# Side-chain swaps in a nanobody against a Paenibacillus VOC domain protein

The target was a VOC domain-containing protein from Paenibacillus: MMNEKEATLIKPELGGYFLYVRDLKKAIQMYCSLFEFPVKEEEVLFGHLYFMPNGIIIDSNDMEGRPIPEWLPVSLKLSTTDINTAFNYVQELGFNIVYGIDRSPIVSWFLFKDPDGNTLMMCEDHK

The starting binder was this nanobody (VHH): DVQLQASGGGSVQAGGSLRLSCVASQNVDSFRVMGWYRQVPGSQRERVALILRYGTQYAGSVEGRFTISRDNAKNSIYLQMNNLKPEDSAVYYCRAFRKTAYWGQGTQVTVSS

Modelled complex:
Amino acid sequence: MMNEKEATLIKPELGGYFLYVRDLKKAIQMYCSLFEFPVKEEEVLFGHLYFMPNGIIIDSNDMEGRPIPEWLPVSLKLSTTDINTAFNYVQELGFNIVYGIDRSPIVSWFLFKDPDGNTLMMCEDHK
Amino acid sequence: DVQLQASGGGSVQAGGSLRLSCVASQNVDSFRVMGWYRQVPGSQRERVALILRYGTQYAGSVEGRFTISRDNAKNSIYLQMNNLKPEDSAVYYCRAFRKTAYWGQGTQVTVSS
């Protein structure tokens, strides 16, 4: 095995994504349901952190009492193989639609938000 | 074509218990979400309990008192309602979701003081 050059100081990969929420228990339930992961409440760290298997880190630290913003930019892009079912599914779970399905030959997408005002994009690529 | 038949409603004194049943015409674990909703006249239907692939969710007002469960052999979900209060009185509806939602007929629950 050839020893390459020195490893990069900063790994060129995401270490995780912090998703800030006010009600940790509710958010864990909503996002684990969204991604269809089992909820493991015993795995909450320090009373405010929950690490999901997909690299999302749900965190309630310093969020108590902060007002919910009226608008936030899209913070995450998610993928689905069925945009129509996903559109209905996020609403079943208590997310709100921000912008309805926009359809094109290449991609369909919509925007939705959680109770904390985090805005997410759901995408279906049509390749 | 999905049909849902809810039953088990009735009258009970406060502090009592009831068990609602919802029988589906298809395998109940084929739905991503099933659950119970309730409605009093003049109000919107409100979520009471959901059962998903990997967990359950409850309205805050019923958490600790109500339990949703699934029995695949009987193609049914249940709502065990303990320590009932007058404010739990409503028509209870079963709902199932796969790509779209399906509703059952309501079953009346009446809790008297």

Residues are numbered sequentially along each chain, without an antibody numbering scheme. The site spanned two helices of the target and the loops beside them. One helix carried Gln29, Met30 and Ser33 and led into a loop running from Glu36 to Val39. The other followed Asp82 and presented Thr85, Asn88, Tyr89, Glu92 and Leu93. The nanobody's CDR2 lay mainly against the first region and its CDR3 against the second, with CDR1 reaching between them.

All structures and binding outcomes here were computed, and none was measured. Each candidate was made from the best design so far, called the template, and compared with it.

## The arginines facing Glu36 and Glu92 of the target

The first candidate carried R53Q in CDR2, and its predicted binding was weaker. The binder's Arg53 had lain against the target's Glu36 and formed a salt bridge with it, whereas Gln53 hardly reached that residue. Glutamine is polar but shorter and uncharged, so the missing charge pair was the likely cause.

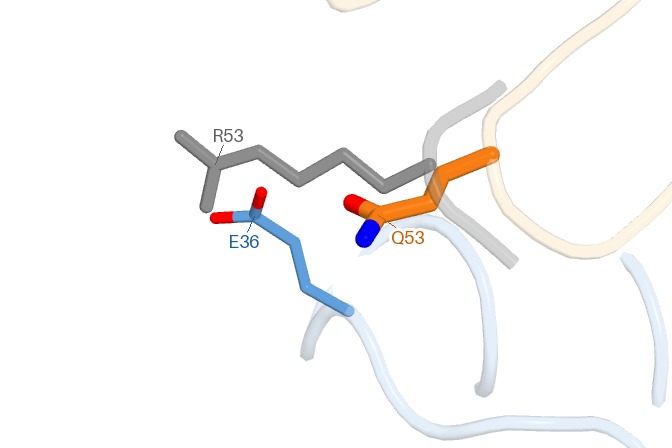
R53Q beside the target's Glu36, with the old side chain in gray, the new one in orange and the target residue in blue. Throughout, dashed lines are the polar contacts of just the one model drawn; the text counts only contacts that most of the models share.

R95N, in CDR3, came out behind in the prediction. The salt bridge from the binder's Arg95 to the target's Glu92 gave way to a marginal contact. Elsewhere, the binder's Gln57 settled against the target's Gln29, while its Arg53 lost packing on the target's Glu36. Asparagine apparently lacked the reach and charge to partner the glutamate.

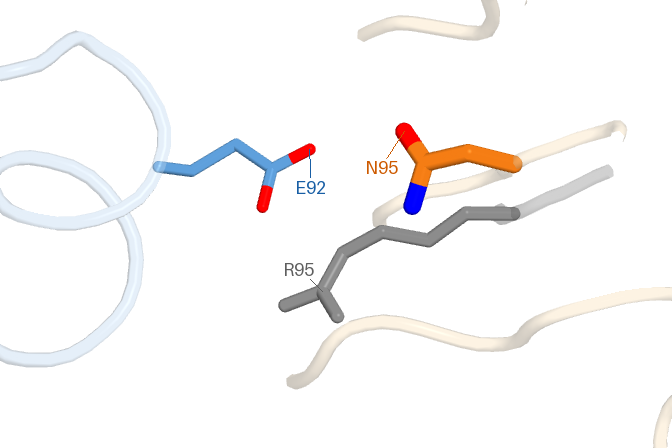
R95N shown with the target's Glu92.

With R53S, the modelled interaction got weaker. Ser53 kept no stable contact with the target, giving up both the packing and the salt bridge at Glu36. The binder's Leu52 gained a contact with the target's Ser33, which evidently did not compensate. Together with the glutamine result, this suggested that position 53 benefited from a long, positive side chain.

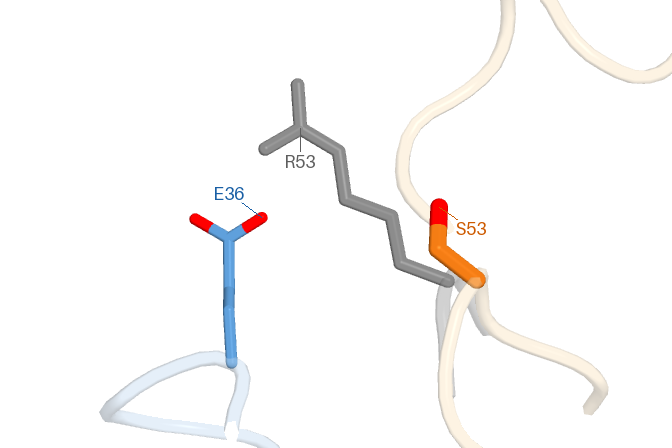
R53S shown with the target's Glu36.

## Along the two helices

The next candidate combined L50F+F97V, in CDR2 and CDR3, and was strongly disfavored by the calculation. In the template, the binder's Phe97 rested on the target's Thr85, Asn88, Tyr89 and Glu92, while Leu50 only grazed that glutamate. The variant could not be placed on the target with confidence. Valine may have been too short to cover the helix, or the new ring at position 50 may have crowded the interface, but the two effects could not be separated.

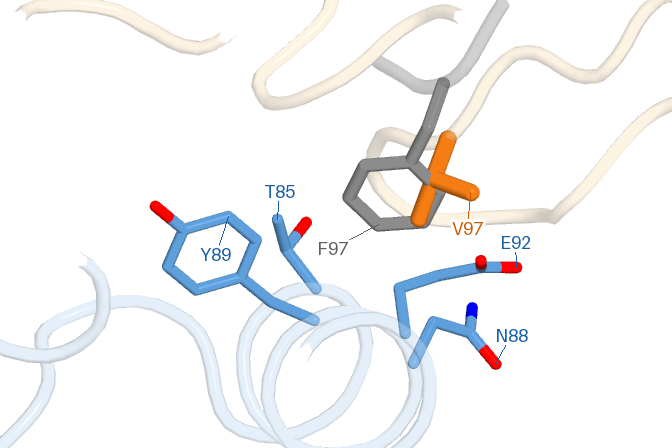
The F97V swap with the target's Thr85, Asn88, Tyr89 and Glu92.

Q57M, in CDR2, gave stronger predicted binding and became the new template. The binder's Gln57 had only brushed the target's Gln29, Met30 and Ser33, whereas Met57 packed against Gln29. Methionine is about as long as glutamine but ends in a nonpolar group. It probably suited this spot because it could lie against the helix without burying an amide that had no good partner.

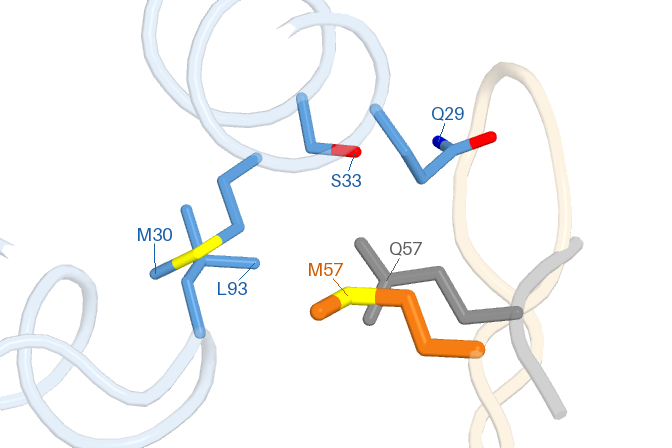
Q57M among the target's Gln29, Met30, Ser33 and Leu93.

A101D, in CDR3, was expected to reduce affinity sharply. The binder's Ala101 had made only slight contact with the target's Glu92, and the variant had no reliable bound arrangement. Losing so small a contact would hardly explain the result. More plausibly, the added carboxylate repelled Glu92 or competed with it for the binder's Arg95.

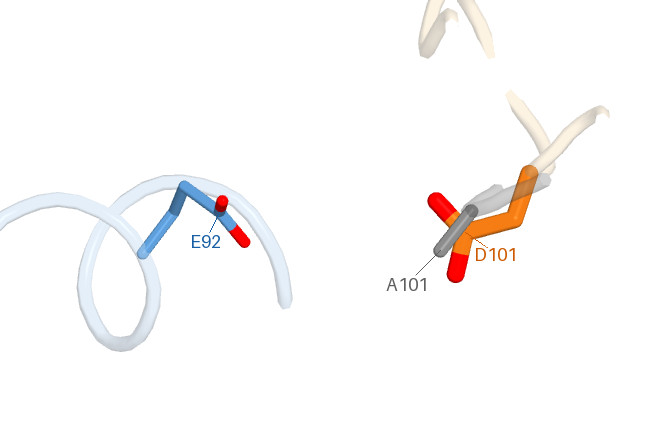
A101D next to the target's Glu92.

Swapping the CDR3 arginine in R98L left predicted binding about the same, and the template kept Arg98. Both side chains made only glancing contact with the target's Thr85. Unlike the binder's Arg53 and Arg95, this arginine had no salt bridge to the target, which may be why its charge was dispensable.

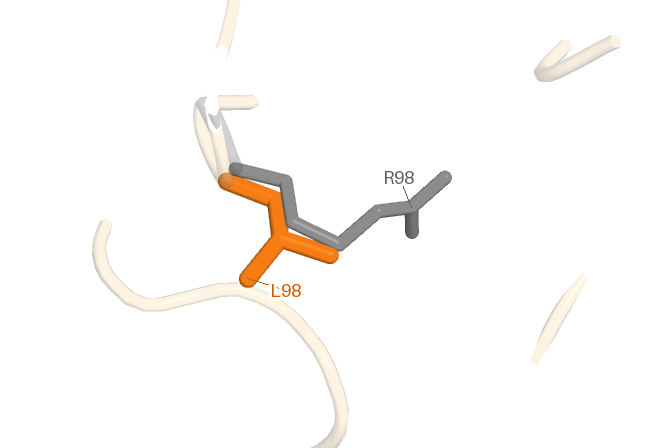
R98L, with no target residue near enough to be drawn.

## Around the target's Glu36 loop and its neighboring helices

The CDR1 swap R32Y came out far behind in the prediction. The binder's Arg32 had linked the two halves of the site, pairing with the target's Glu36 while lying against Tyr89. With tyrosine there, no trustworthy complex emerged. An aromatic ring can pack but cannot supply a positive charge, so it probably could not do both jobs.

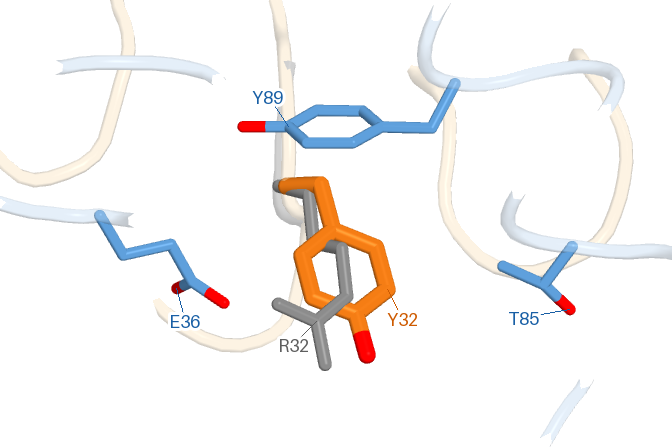
R32Y with the target's Glu36, Thr85 and Tyr89.

Y54W, in CDR2, weakened the modelled interaction. Like the binder's Tyr54, Trp54 lay across the target's Glu36, Phe37 and Pro38, but the backbone hydrogen bond that Tyr54 made to the target's Gln29 in this template was gone. The larger ring may have shifted CDR2 enough to break that bond without adding useful packing.

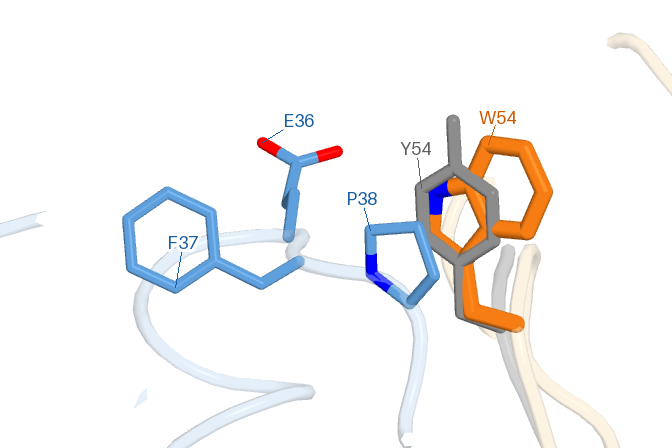
Y54W against the target's Glu36, Phe37 and Pro38.

At the next position, the calculation disfavored G55D. The binder's Gly55 had scarcely met the target's Gln29, while Asp55 both packed against it and formed a hydrogen bond with it. The added contacts therefore did not explain the outcome. One possibility was the cost of partly burying a negative charge near an already acidic loop.

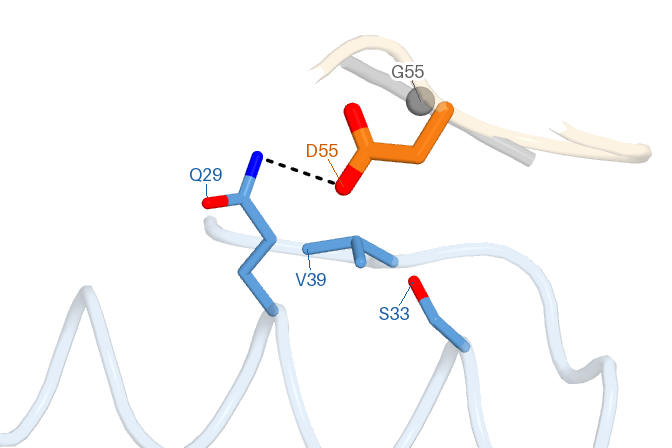
G55D with the target's Gln29, Ser33 and Val39.

Predicted binding was weaker with M57T, so methionine stayed. The binder's Thr57 still lay against the target's Gln29, as Met57 had, leaving no obvious lost contact to blame. A short, branched, partly polar side chain may simply have fitted the helix surface less closely than a long, flexible, nonpolar one.

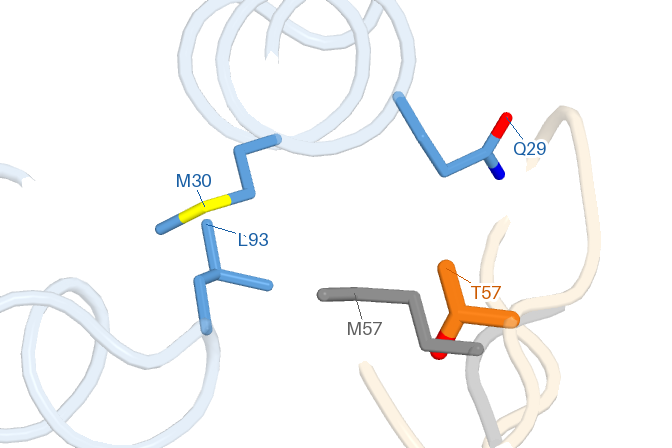
M57T near the target's Gln29, Met30 and Leu93.

R32H was expected to reduce affinity by a large margin. Where the binder's Arg32 had provided a salt bridge to the target's Glu36 and packing on Tyr89, the histidine variant yielded no dependable binding geometry. Histidine is shorter than arginine and mostly uncharged at neutral pH. As with tyrosine, a ring seemed a poor substitute for reach combined with charge.

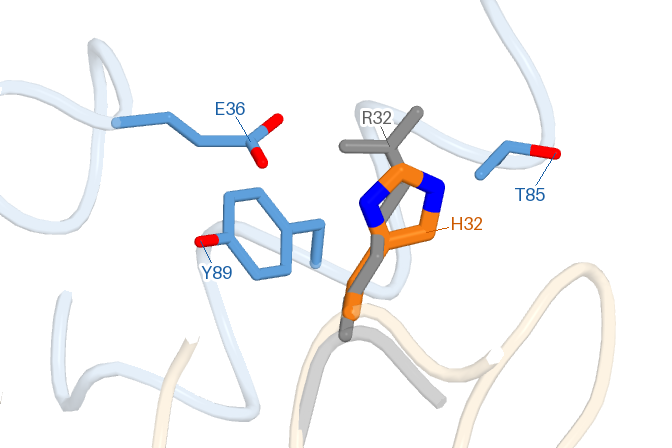
R32H with the target's Glu36, Thr85 and Tyr89.

With F97D in CDR3, the modelled interaction got much weaker. The binder's Phe97 had covered the target's Thr85, Asn88, Tyr89 and Glu92, and the aspartate variant could not be positioned reliably. The swap removed a broad nonpolar surface and put a negative charge where it would face Glu92. Either change could have been costly.

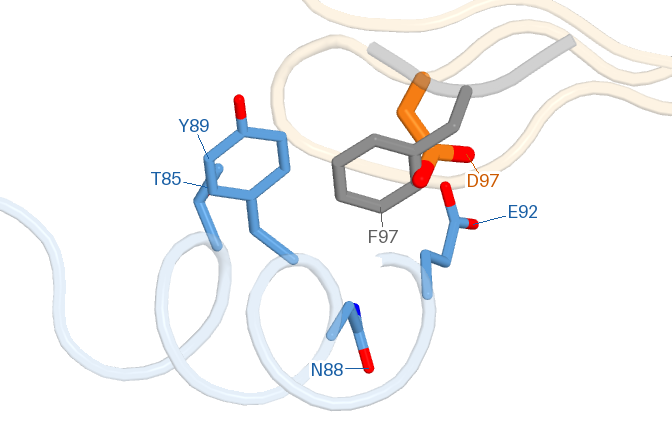
F97D with the target's Thr85, Asn88, Tyr89 and Glu92.

G55N came out ahead in the prediction and joined Q57M in the template. In place of glycine's faint contact with the target's Gln29, the binder's Asn55 formed hydrogen bonds to the target's Ser33 and to the backbone of Phe37 and Val39, and also packed against Val39. Elsewhere, the binder's framework Glu63 gained a salt bridge to the target's Lys25, while its Met57 lost packing on Gln29.

The comparison with aspartate was informative because the two side chains are almost the same shape. Asparagine is neutral and can both donate and accept hydrogen bonds, whereas charged aspartate can only accept them. That difference probably let asparagine engage the exposed backbone of the target loop.

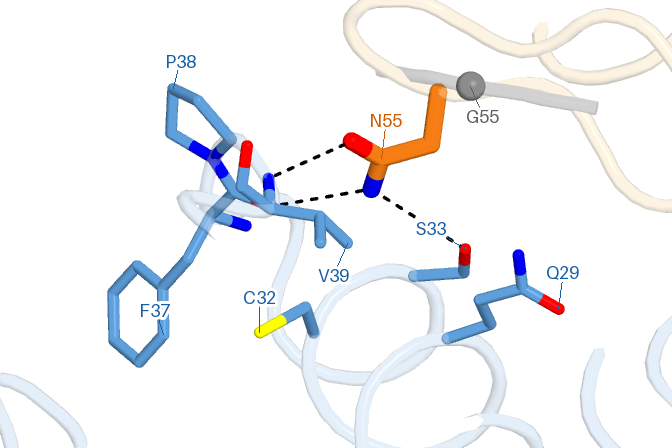
G55N among the target's Gln29, Cys32, Ser33, Phe37, Pro38 and Val39.

## CDR3 on the target's Tyr89 helix

The paired swaps F97M+A101P were favored by the calculation, and both were carried forward. The binder's Met97 retained phenylalanine's packing on the target's Asn88, Tyr89 and Glu92, though not on Thr85. Pro101 only skimmed the target's Asn88 and Glu92, much as Ala101 had skimmed Glu92.

The clearer gains were at unchanged binder residues: Val33 and Arg95 now packed against the target's Glu92, and framework Tyr37 formed a hydrogen bond to it. A flexible methionine may have let the helix sit closer, or proline may have held CDR3 in a helpful shape. Neither swap was tested alone, so the credit belonged to the pair.

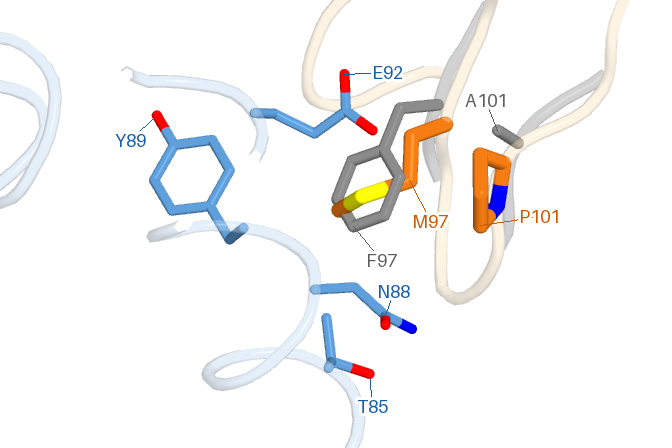
F97M+A101P with the target's Thr85, Asn88, Tyr89 and Glu92.

## The CDR2 face

N55L gave weaker predicted binding. The binder's Asn55 had hydrogen-bonded to the target's Ser33 and the backbone of Phe37 and Val39, and in this template it packed against both Pro38 and Val39. Leu55 made only loose contacts in that area, and the binder's Met57 lost the packing it had by then on the target's Met30. Leucine is similar in size to asparagine but has no polar group, which again pointed to the amide as the useful feature.

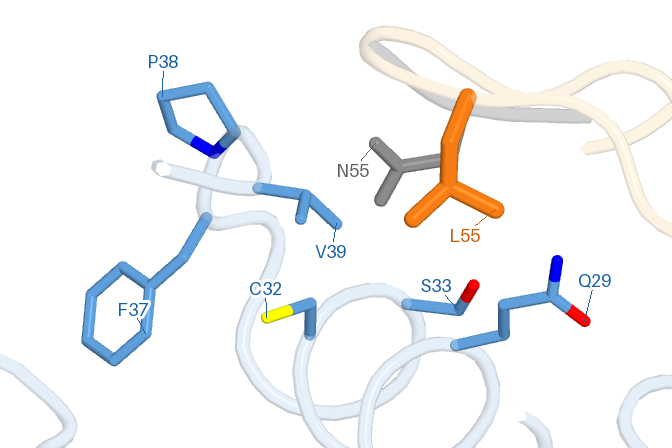
N55L among the target's Gln29, Cys32, Ser33, Phe37, Pro38 and Val39.

The candidate with L50E+Y54N fell far behind in the prediction. In the template, the binder's Leu50 rested on the target's Leu93, and its Tyr54 covered the target's Glu36, Phe37 and Pro38. No convincing placement was found for the variant. One swap put a charge at a hydrophobic contact and the other removed a ring from the loop surface, so either or both could have been responsible.

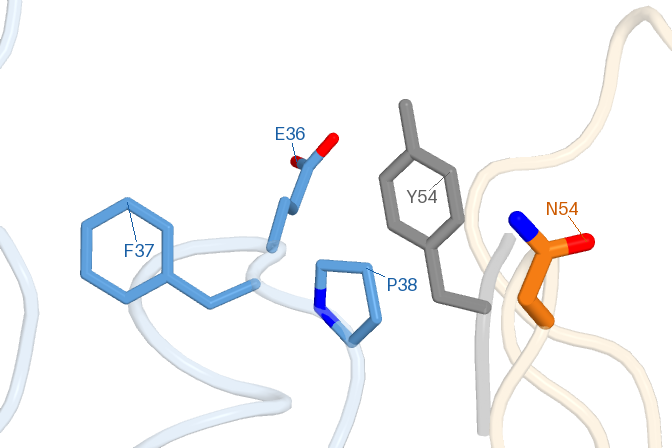
The Y54N swap, with the variant overlaid on the earlier design's pose, beside the target's Glu36, Phe37 and Pro38.

## The whole interface

The best design overall carried G55N+Q57M+F97M+A101P. Its predicted binding was far stronger than that of the starting nanobody, and its interface was modelled with confidence.

Its sequence was: DVQLQASGGGSVQAGGSLRLSCVASQNVDSFRVMGWYRQVPGSQRERVALILRYNTMYAGSVEGRFTISRDNAKNSIYLQMNNLKPEDSAVYYCRAMRKTPYWGQGTQVTVSS

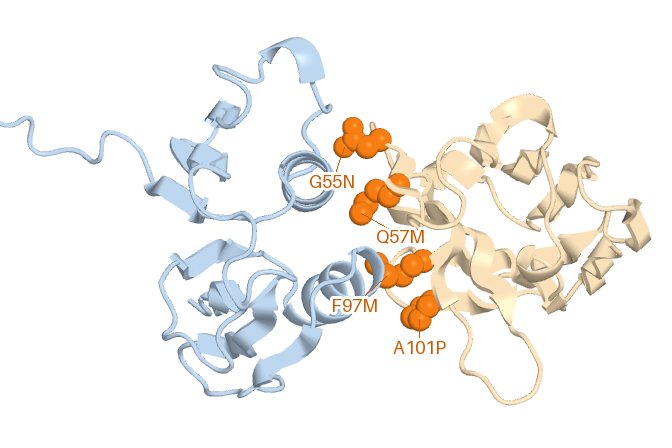
The whole final complex, with the target in pale blue, the binder in pale orange and the side chains that differ from the start as orange spheres.

The predictions favored long, positive side chains opposite the target's acidic residues. The binder's Arg32 and Arg53 paired with the target's Glu36, and its Arg95 with Glu92. Every replacement tried at these positions was disfavored, most severely at 32. The binder's Lys99 and Glu63 also formed salt bridges, to the target's Asp82 and Lys25 respectively, but were never varied.

Around those charges, the calculation preferred closely fitted packing and a well-placed amide. On the binder, that meant tyrosine at 54 over the target loop, asparagine at 55 to bond with that loop's backbone, and methionine at 57 against the target's Gln29 and Met30. Position 97 did best with a sizeable nonpolar side chain on the target's Tyr89 helix, particularly methionine accompanied by proline at 101. The binder's Leu50 met the target's Leu93, though its own contribution was never isolated.

The predictions argued against aspartate at binder positions 55, 97 and 101, a larger ring at 54, leucine at 55 and threonine at 57. Overall, they favored a binder that kept its salt-bridging arginines, covered both helices with nonpolar side chains and offered the target's loop backbone a neutral hydrogen-bonding partner.